The starting design was a 73-residue helical minibinder modelled against a polymerase/histidinol phosphatase N-terminal domain-containing protein from Halobacteroidaceae, possibly a single domain of it.

Target sequence: MTVDLHLHTTASDGSFTPEEVVNKASELGLQVIAITDHDTINGIEEAKLAALDKDLEIISGIELNTDLPDAEVHILGYYIDYKDIKFKNVLKELRNARYNRIKIMIKRLRNVGILINFNRVCEIAGKGALGRVHLAKAMIESGYVQKVSQAFEEYIGKGCPAYKKRYKLTPIEAIKLIKSVGGIPVLAHPALAKKDSLIPKLVEFGLEGIEVYHSEHDKYNEQYYSALAEEYELIKTGGSDCHGLNKVRTLIGTVEVPKKAIKELQRKHGLALV

Starting design: MKKEIIELIKREFPDDEDVYIMIEFGDWEDIEDFVRFRLNQAREEGDKERRAVLAEILHGVRRVMREEKRRRR

Here is the predicted structure of the unmutated complex.
């Protein structure tokens, strides 16, 4: 009720602005929240400014998207140095990786005799989102295929010679990145990831918490992950994972997060500063 | 689930050829990139109502992608 450590804003995929999240949290009587947008810190400063005249602490956070061959795993970071320039640059590169993906696919098309100009693909995309659709259109325009289905089925679809998987961090890379800026790495909503066997290795590489309390965790999930947190000496965190959705109903503050969670995060943060 | 999110996307972008191509021939990563890009455009233009709609769609897309990966395990 007084804490929510998992919130999204319009800086990523939440429908409330950082200021709106802060105002709603304050109106609900919350004392501590974390702004944990996907792969960005762009909402944190606005949230901190909006909280200046409120009895509400804003924890600088992030939720890093990570990828494994058979799972998607998210790593939360708390008390990160969100003003670090190198960190900002890494996040920007992650968000703009789509251009590199298309460039690599064009290089791979060359290996099978198909010559496509990157700038022409960008021109076809125009103001739109550059992607495989525009690569396919460039292949048609150049006479290599007659229709989009041929491009995807023979060359640029998953499993085809020119296919390039979209780059994402691994869970271990995400933990290291968070720690490099003084942050506390926490495994997000583990019941959704279904990769519990990974937890010992994540702990080996510096995982410090696990999200036990979440809007999509039932009582069985809470009991199970509480026991795992105790086994590996991990901080038990929680949050609503609110994305705004609409103004009729919001999840902000609807997950009971023990105050002990914030005390343990603060203790760890204090030790990292030393 | 999938069908609901696809219907929302089609409703929001009813005349966008690229959207229909992505739905038919692409994958959910293509759709995520597209929706995220449009959300960023709405933010830069100050279109508050469109930002809210696209953020909801993006969240739904990401839930589908998570479920798809779990099923392949």
């Amino acid at each position: 009720m007084t804490v929510d450590l998992h919130l999204h804003t319009t800086a990523s995929d939440g429908s409330f602005t950082p200021e709106e999240v802060v105002n709603k949290a304050s109106e609900l009587g919350l004392q501590v929240i974390a702004i944990t947008d996907h792969d960005t810190i762009n909402g944190i400063e606005e949230a901190k400014l909006a909280a200046l005249d409120k009895d509400l602490e804003i924890i600088s956070g992030i939720e890093l998207n990570t990828d494994l061959p058979d799972a998607e795993v998210h790593i939360l970071g708390y008390y990160i140095d969100y003003k670090d320039i190198k960190f900002k640059n890494v996040l920007k590169e992650l968000r703009n990786a789509r251009y590199n993906r298309i460039k690599i696919m064009i290089k791979r098309l060359r290996n099978v005799g198909i010559l496509i100009n990157f700038n022409r693909v960008c021109e076809i995309a125009g103001k739109g989102a550059l992607g495989r659709v525009h690569l396919a259109k460039a292949m048609i325009e150049s006479g290599y295929v007659q229709k989009v289905s041929q491009a995807f089925e023979e060359y640029i679809g998953k499993g085809c010679p020119a296919y390039k998987k979209r780059y994402k961090l691994t869970p271990i890379e995400a933990i290291k990145l968070i720690k490099s800026v003084g942050g506390i790495p926490v495994l997000a909503h583990p019941a959704l990831a279904k990769k519990d066997s990974l937890i010992p290795k994540l702990v080996e590489f510096g995982l410090e918490g696990i999200e036990v309390y979440h809007s999509e965790h039932d009582k069985y999930n809470e009991q199970y992950y509480s026991a795992l947190a105790e086994e590996y000496e991990l901080i038990k965190t929680g949050g609503s994972d609110c994305h705004g959705l609409n103004k009729v109903r919001t999840l902000i503050g609807t997950v009971e997060v023990p105050k002990k969670a914030i005390k343990e995060l603060q203790r760890k943060h204090g030790l990292a500063l030393v | 689930m999938k069908k609901e999110i696809i219907e929302l996307i089609k409703r929001e972008f009813p005349d966008d050829e690229d959207v229909y191509i992505m739905i038919e021939f692409g994958d959910w990563e293509d759709i995520e990139d597209f929706v995220r890009f449009r959300l960023n455009q709405a933010r830069e233009e100050g279109d508050k109502e469109r930002r809210a709609v696209l953020a909801e769609i993006l969240h739904g897309v990401r839930r589908v992608m998570r479920e798809e990966k779990r099923r392949r395990r």

Helix 2 of the binder laid Ile21 and Phe25 on a patch formed by the target's Val133, Val148, Ser149 and Phe152. Acidic residues in and just before helix 3 faced the target's Arg101, Arg132 and Arg166, while helix 4 ran from the target's Asp13 to its Asp67 and Glu72. All structures and binding outcomes described here were computed, not measured. Each design was made from the template, meaning the best design up to that point, and compared with it.

The first design, F25Y, came out level with the template in the prediction. Tyrosine lay against the target's Val148, Ser149 and Phe152 just as phenylalanine had, and its hydroxyl found no partner. The edit was not kept.

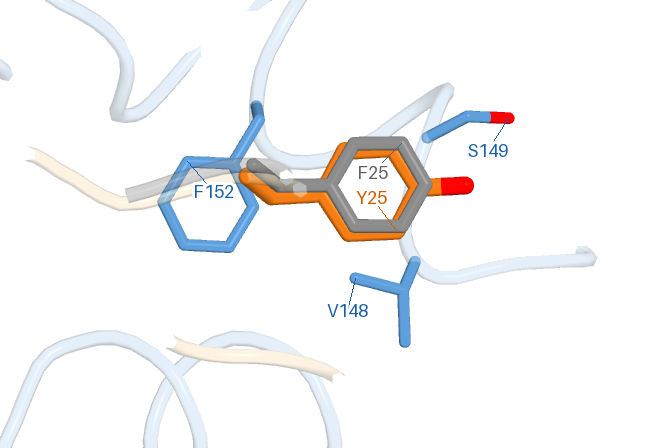
F25Y beside the target's Val148, Ser149 and Phe152, with the old side chain gray, the new one orange and target residues blue. Only one of the repeated predictions is pictured each time, with dashes for its possible hydrogen bonds; the text follows the consensus of the predictions, so the two can differ.

D27N, L58M, R66S and K69S together were predicted to diminish binding. Neutral Asn27 gave up the salt bridge to the target's Arg132. Ser69 lost lysine's salt bridge to the target's Asp67 and its hydrogen bond to the Leu68 backbone. Met58 still rested on the target's Asp13, and position 66 was marginal either way. The lost charge pairs were the likeliest cost, though no edit was isolated.

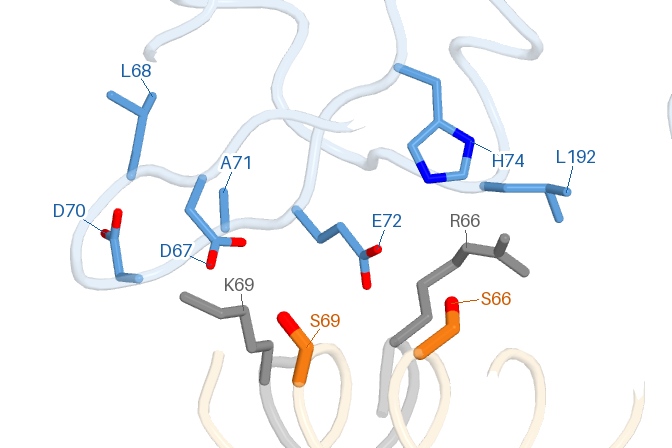
K69S and R66S near the target's Asp67, Leu68, Ala71 and Glu72.

E29P was computed to be unfavorable. Proline kept the packing and backbone hydrogen bond with the target's Arg166, and even removed a negative charge from beside its Asp67. The contacts did not explain the loss, though proline may have strained this early part of helix 3.

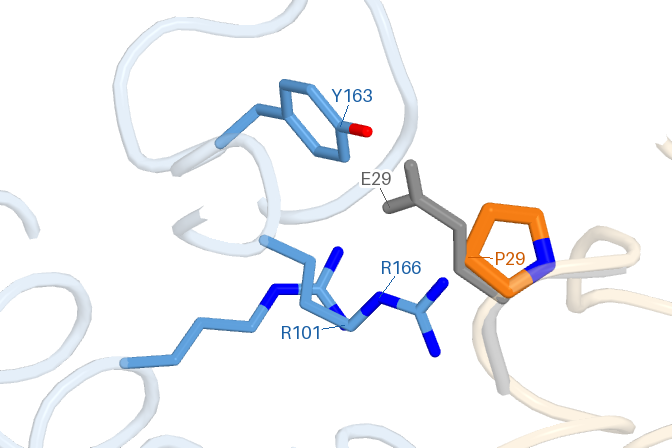
E29P with the target's Arg101, Tyr163 and Arg166.

F37V came out ahead in the prediction and became the template. Phenylalanine had spread across the target's Arg98, Lys127, Gly128 and Ala129, whereas valine touched only Ala129. The binder's Asp33 now packed on the target's Arg98, and Asp30 traded its salt bridge with Arg132 for one with Arg166, while gaining a hydrogen bond to the Arg132 backbone. The smaller side chain perhaps let helix 3 settle more comfortably.

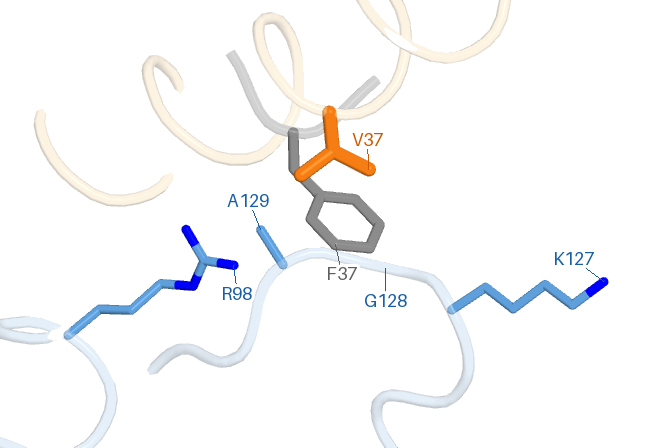
F37V against the target's Arg98, Lys127, Gly128 and Ala129.

A52V made no appreciable difference to predicted binding and was set aside. Valine leaned on the target's Ser15, which alanine had only grazed, but the binder's Lys48 lost its salt bridge to the target's Glu20.

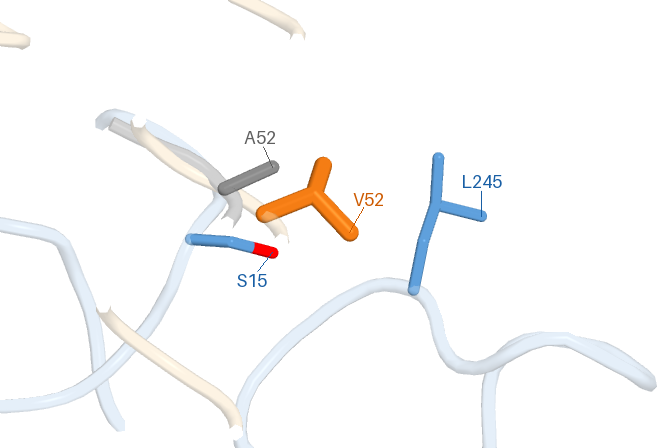
A52V near the target's Ser15 and Leu245.

The combination of F25M, R43E, R62K and R63Y was computed to be neutral, leaving the template unchanged. Long, flexible Met25 covered the target's Val148, Ser149 and Phe152, and Glu43 still touched its Thr10. Lys62 preserved the salt bridge to the target's Asp13, though not the packing on His38. Tyr63 lost the salt bridge to the target's Glu216, suggesting that this pair was dispensable or its loss offset.

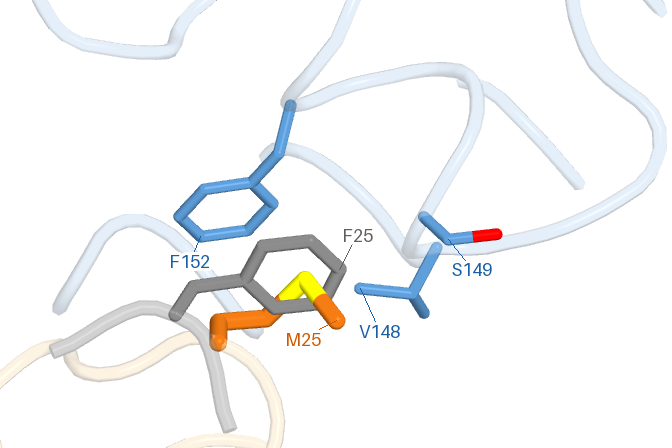
F25M beside the target's Val148, Ser149 and Phe152.

A55L, L58K, R62K and K69Q brought a large predicted loss, and the binder shifted on the target. Leu55 left the target's Gly14 and Ser15, where alanine had fitted. Lys58 and Lys62 abandoned the target's Asp13 for Glu72 and Asp67, respectively, and Gln69 swapped lysine's contacts for a touch on Pro69. Since R62K had been tolerated in other company, it seemed unlikely to be the sole cause.

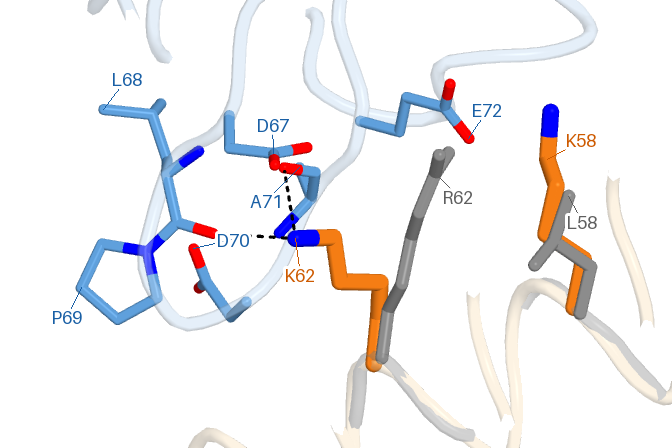
R62K and L58K near the target's Asp67 to Glu72, with the old binder laid onto the new pose.

R36Q was expected to hurt. It removed a positive charge from beside the target's Arg98, but glutamine made no lasting contact. Elsewhere, salt bridges from the binder's Asp30 and Lys48 to the target's Arg166 and Glu20 disappeared, although Glu32 picked up Arg166. The cost may have been indirect, as the local contacts did not account for it.

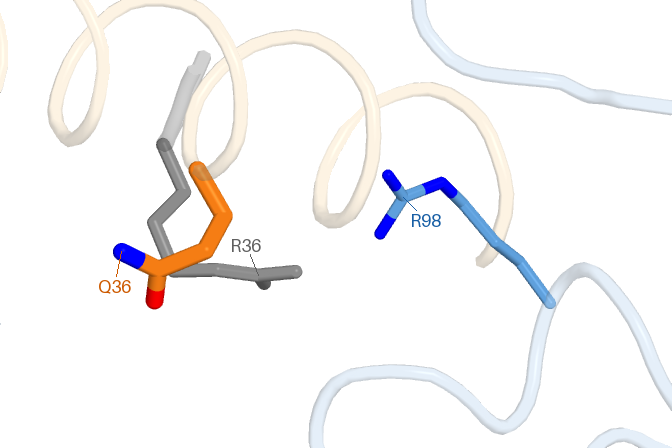
R36Q near the target's Arg98.

With F25V, binding was predicted to diminish sharply. Valine retained contact with the target's Phe152 but lost Ser149. Tyrosine and methionine had both spanned this patch, so a short, branched side chain probably lacked the reach to fill it.

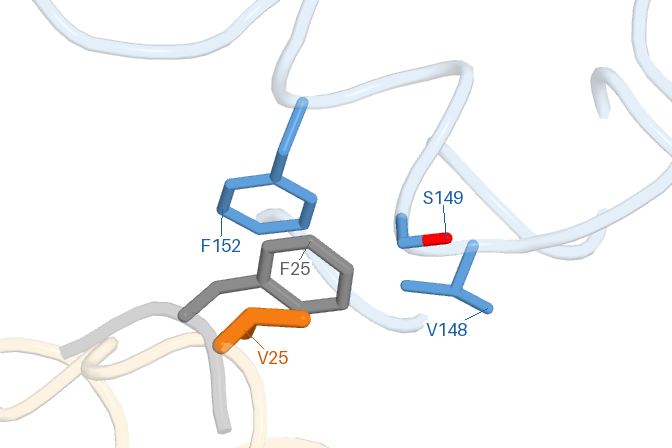
F25V with the target's Val148, Ser149 and Phe152.

L39E came out far behind in the prediction. Leucine had only brushed the target's Thr10 and Ser12, and glutamate had similarly faint contact with Ser12 and Gly14. Those contacts explained little. A charge near the target's acidic Asp13 may have been costly, or leucine may have supported the binder's own fold.

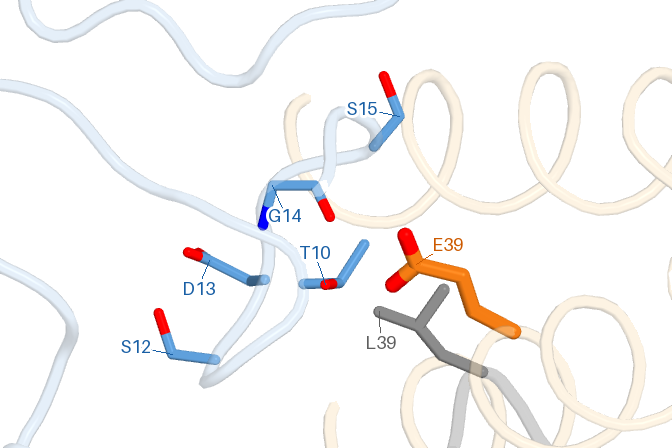
L39E beside the target's Thr10 and Ser12 to Ser15.

E29G, D33V, K48R and R51D were computed to be strongly unfavorable, and the binder could no longer be placed reliably. In the template, Glu29 had paired with the target's Arg166 and Lys168, Asp33 with Arg166, and both Lys48 and Arg51 with Glu20. Removing acids that faced basic residues while turning an acid toward Glu20 plausibly spoiled the charge match, but blame could not be apportioned.

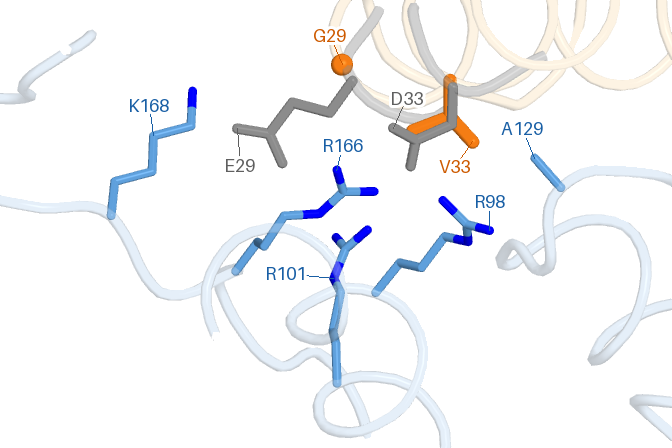
D33V and E29G near the target's Arg98, Arg166 and Lys168, with the variant laid onto the earlier design's pose.

D27E, F34Q, Q41T and R51M left the prediction essentially unchanged and were not carried forward. Glu27 kept the salt bridge to the target's Arg132 and also touched Phe152, while Gln34 hydrogen-bonded to the backbone of its Ala129. Thr41 lost a faint contact with the target's Lys127, and Met51 stayed on Thr10 but could not pair with Glu20. Gains and losses may have cancelled.

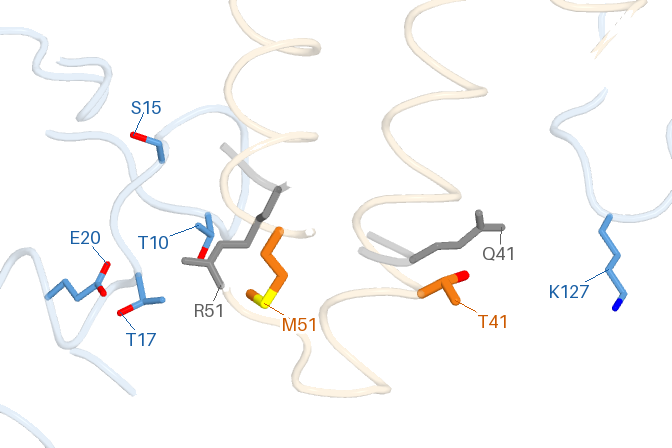
R51M and Q41T with the target's Thr10, Glu20 and Lys127.

K3E, F25Y, D30E and R43H were predicted to boost binding, and all four entered the template. Glu30, longer than aspartate, bridged the target's Arg101 and Arg132 and packed on the latter, while letting go of Arg166. The binder's Asp27 also gained a salt bridge to Arg101. Tyr25 covered the target's Val148, Ser149 and Phe152, His43 stayed on Thr10, and position 3 remained outside the interface. Because F25Y alone had been neutral earlier, D30E was a plausible source of the gain, but it was never tested separately.

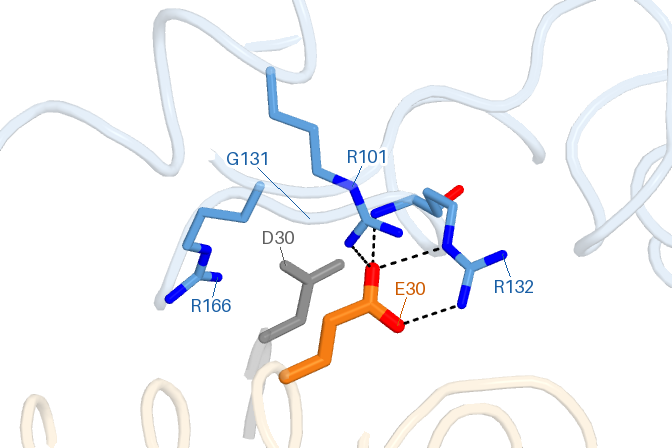
D30E among the target's Arg101, Gly131, Arg132 and Arg166.

M22L, Y25L, E29A and K48F were expected to hurt badly, and no dependable binding pose emerged. In the template, Met22 had rested on the target's Val133, Tyr25 on the Phe152 patch, and Glu29 had paired with Lys168, while Lys48 had no stable partner. Leucine's limited reach at 25 and the missing acid at 29 were both suspects.

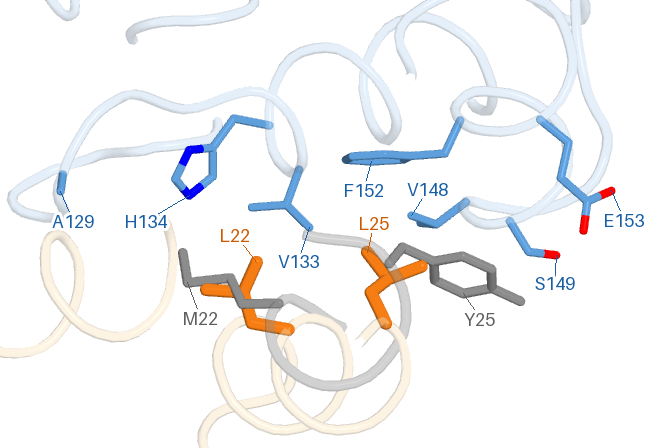
Y25L and M22L near the target's Val133, Val148, Ser149 and Phe152.

A steep predicted loss followed D27L, F34L, L39Y and R62E. Leu27 touched the target's Phe152 but forfeited the salt bridges to Arg101 and Arg132. Glu62 hydrogen-bonded to the target's His74, yet set a negative charge beside Asp13, where arginine had formed a salt bridge and also held His38. Leu34 met the target's Gly128, and Tyr39 hydrogen-bonded to the backbone of Thr10 and Gly14. These new contacts apparently could not offset the poorer charge match.

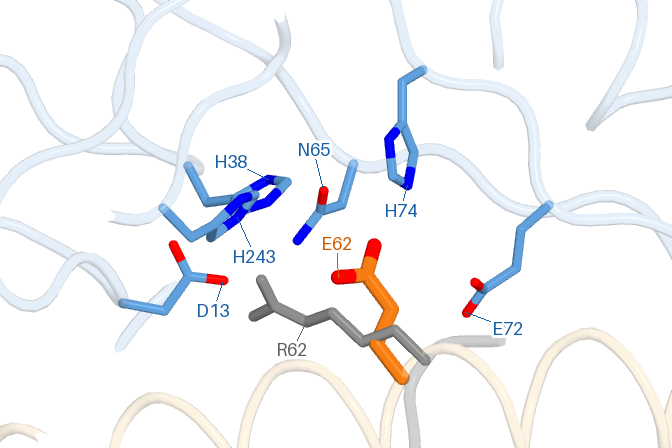
R62E with the target's Asp13, His38 and His74.

M22L, H43V, A52E and L54A were predicted neither to help nor to hurt, so the template stood. Leu22 and Val43 preserved the contacts with the target's Val133 and Thr10, Glu52 only skimmed its Ser15, and position 54 stayed clear of the target. M22L alone was therefore unlikely to explain the earlier loss of the pose.

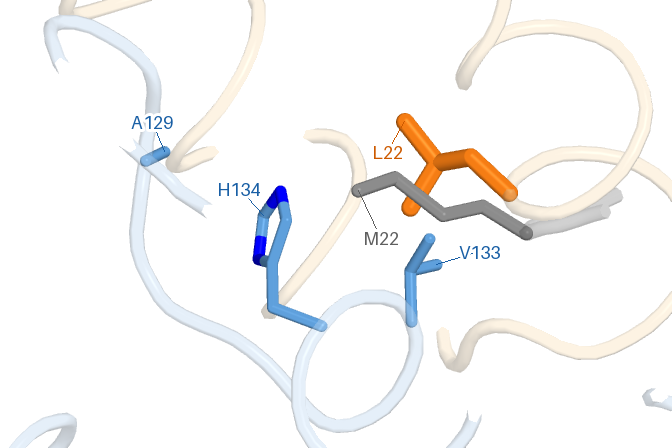
M22L beside the target's Ala129, Val133 and His134.

The best design overall carried K3E, F25Y, D30E, F37V and R43H. It came out far ahead of the start in the prediction, with a confidently modelled interface.

Final design: MKEEIIELIKREFPDDEDVYIMIEYGDWEEIEDFVRVRLNQAHEEGDKERRAVLAEILHGVRRVMREEKRRRR

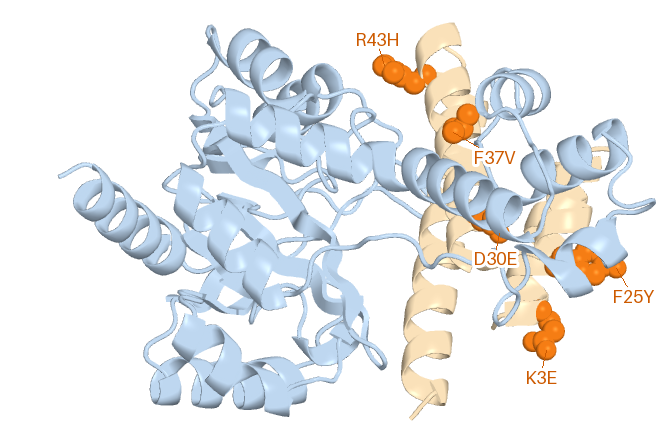
The final complex, with the target pale blue, the binder pale orange and side chains that differ from the start as orange spheres.

The predictions favored a long, largely nonpolar side chain at binder position 25, such as Phe, Tyr or Met, to cover the target's Val148, Ser149 and Phe152. Beside it, Ile21 and Met22 packed on the target's Val133, and the unedited Glu17 and Asp18 paired with its Lys137. Acids were favored at binder positions 27, 29, 30 and 33, facing the target's Arg101, Arg132, Arg166 and Lys168, although much of that evidence came from combined edits. Valine was preferred to phenylalanine at 37, and Arg36 and Leu39 were best left alone despite their modest contacts.

On helix 4, the predictions favored keeping Ala55 and Leu58 against the target's Asp13 to Ser15 loop, a positive charge at 62 for its Asp13, and Lys69 for its Asp67, again on the evidence of combined edits. Binder positions 43 and 52 tolerated variety. The clearest things to avoid were valine at 25, proline at 29, glutamine at 36 and glutamate at 39, along with sets of edits that stripped the acidic face or reversed the charge at 51 or 62.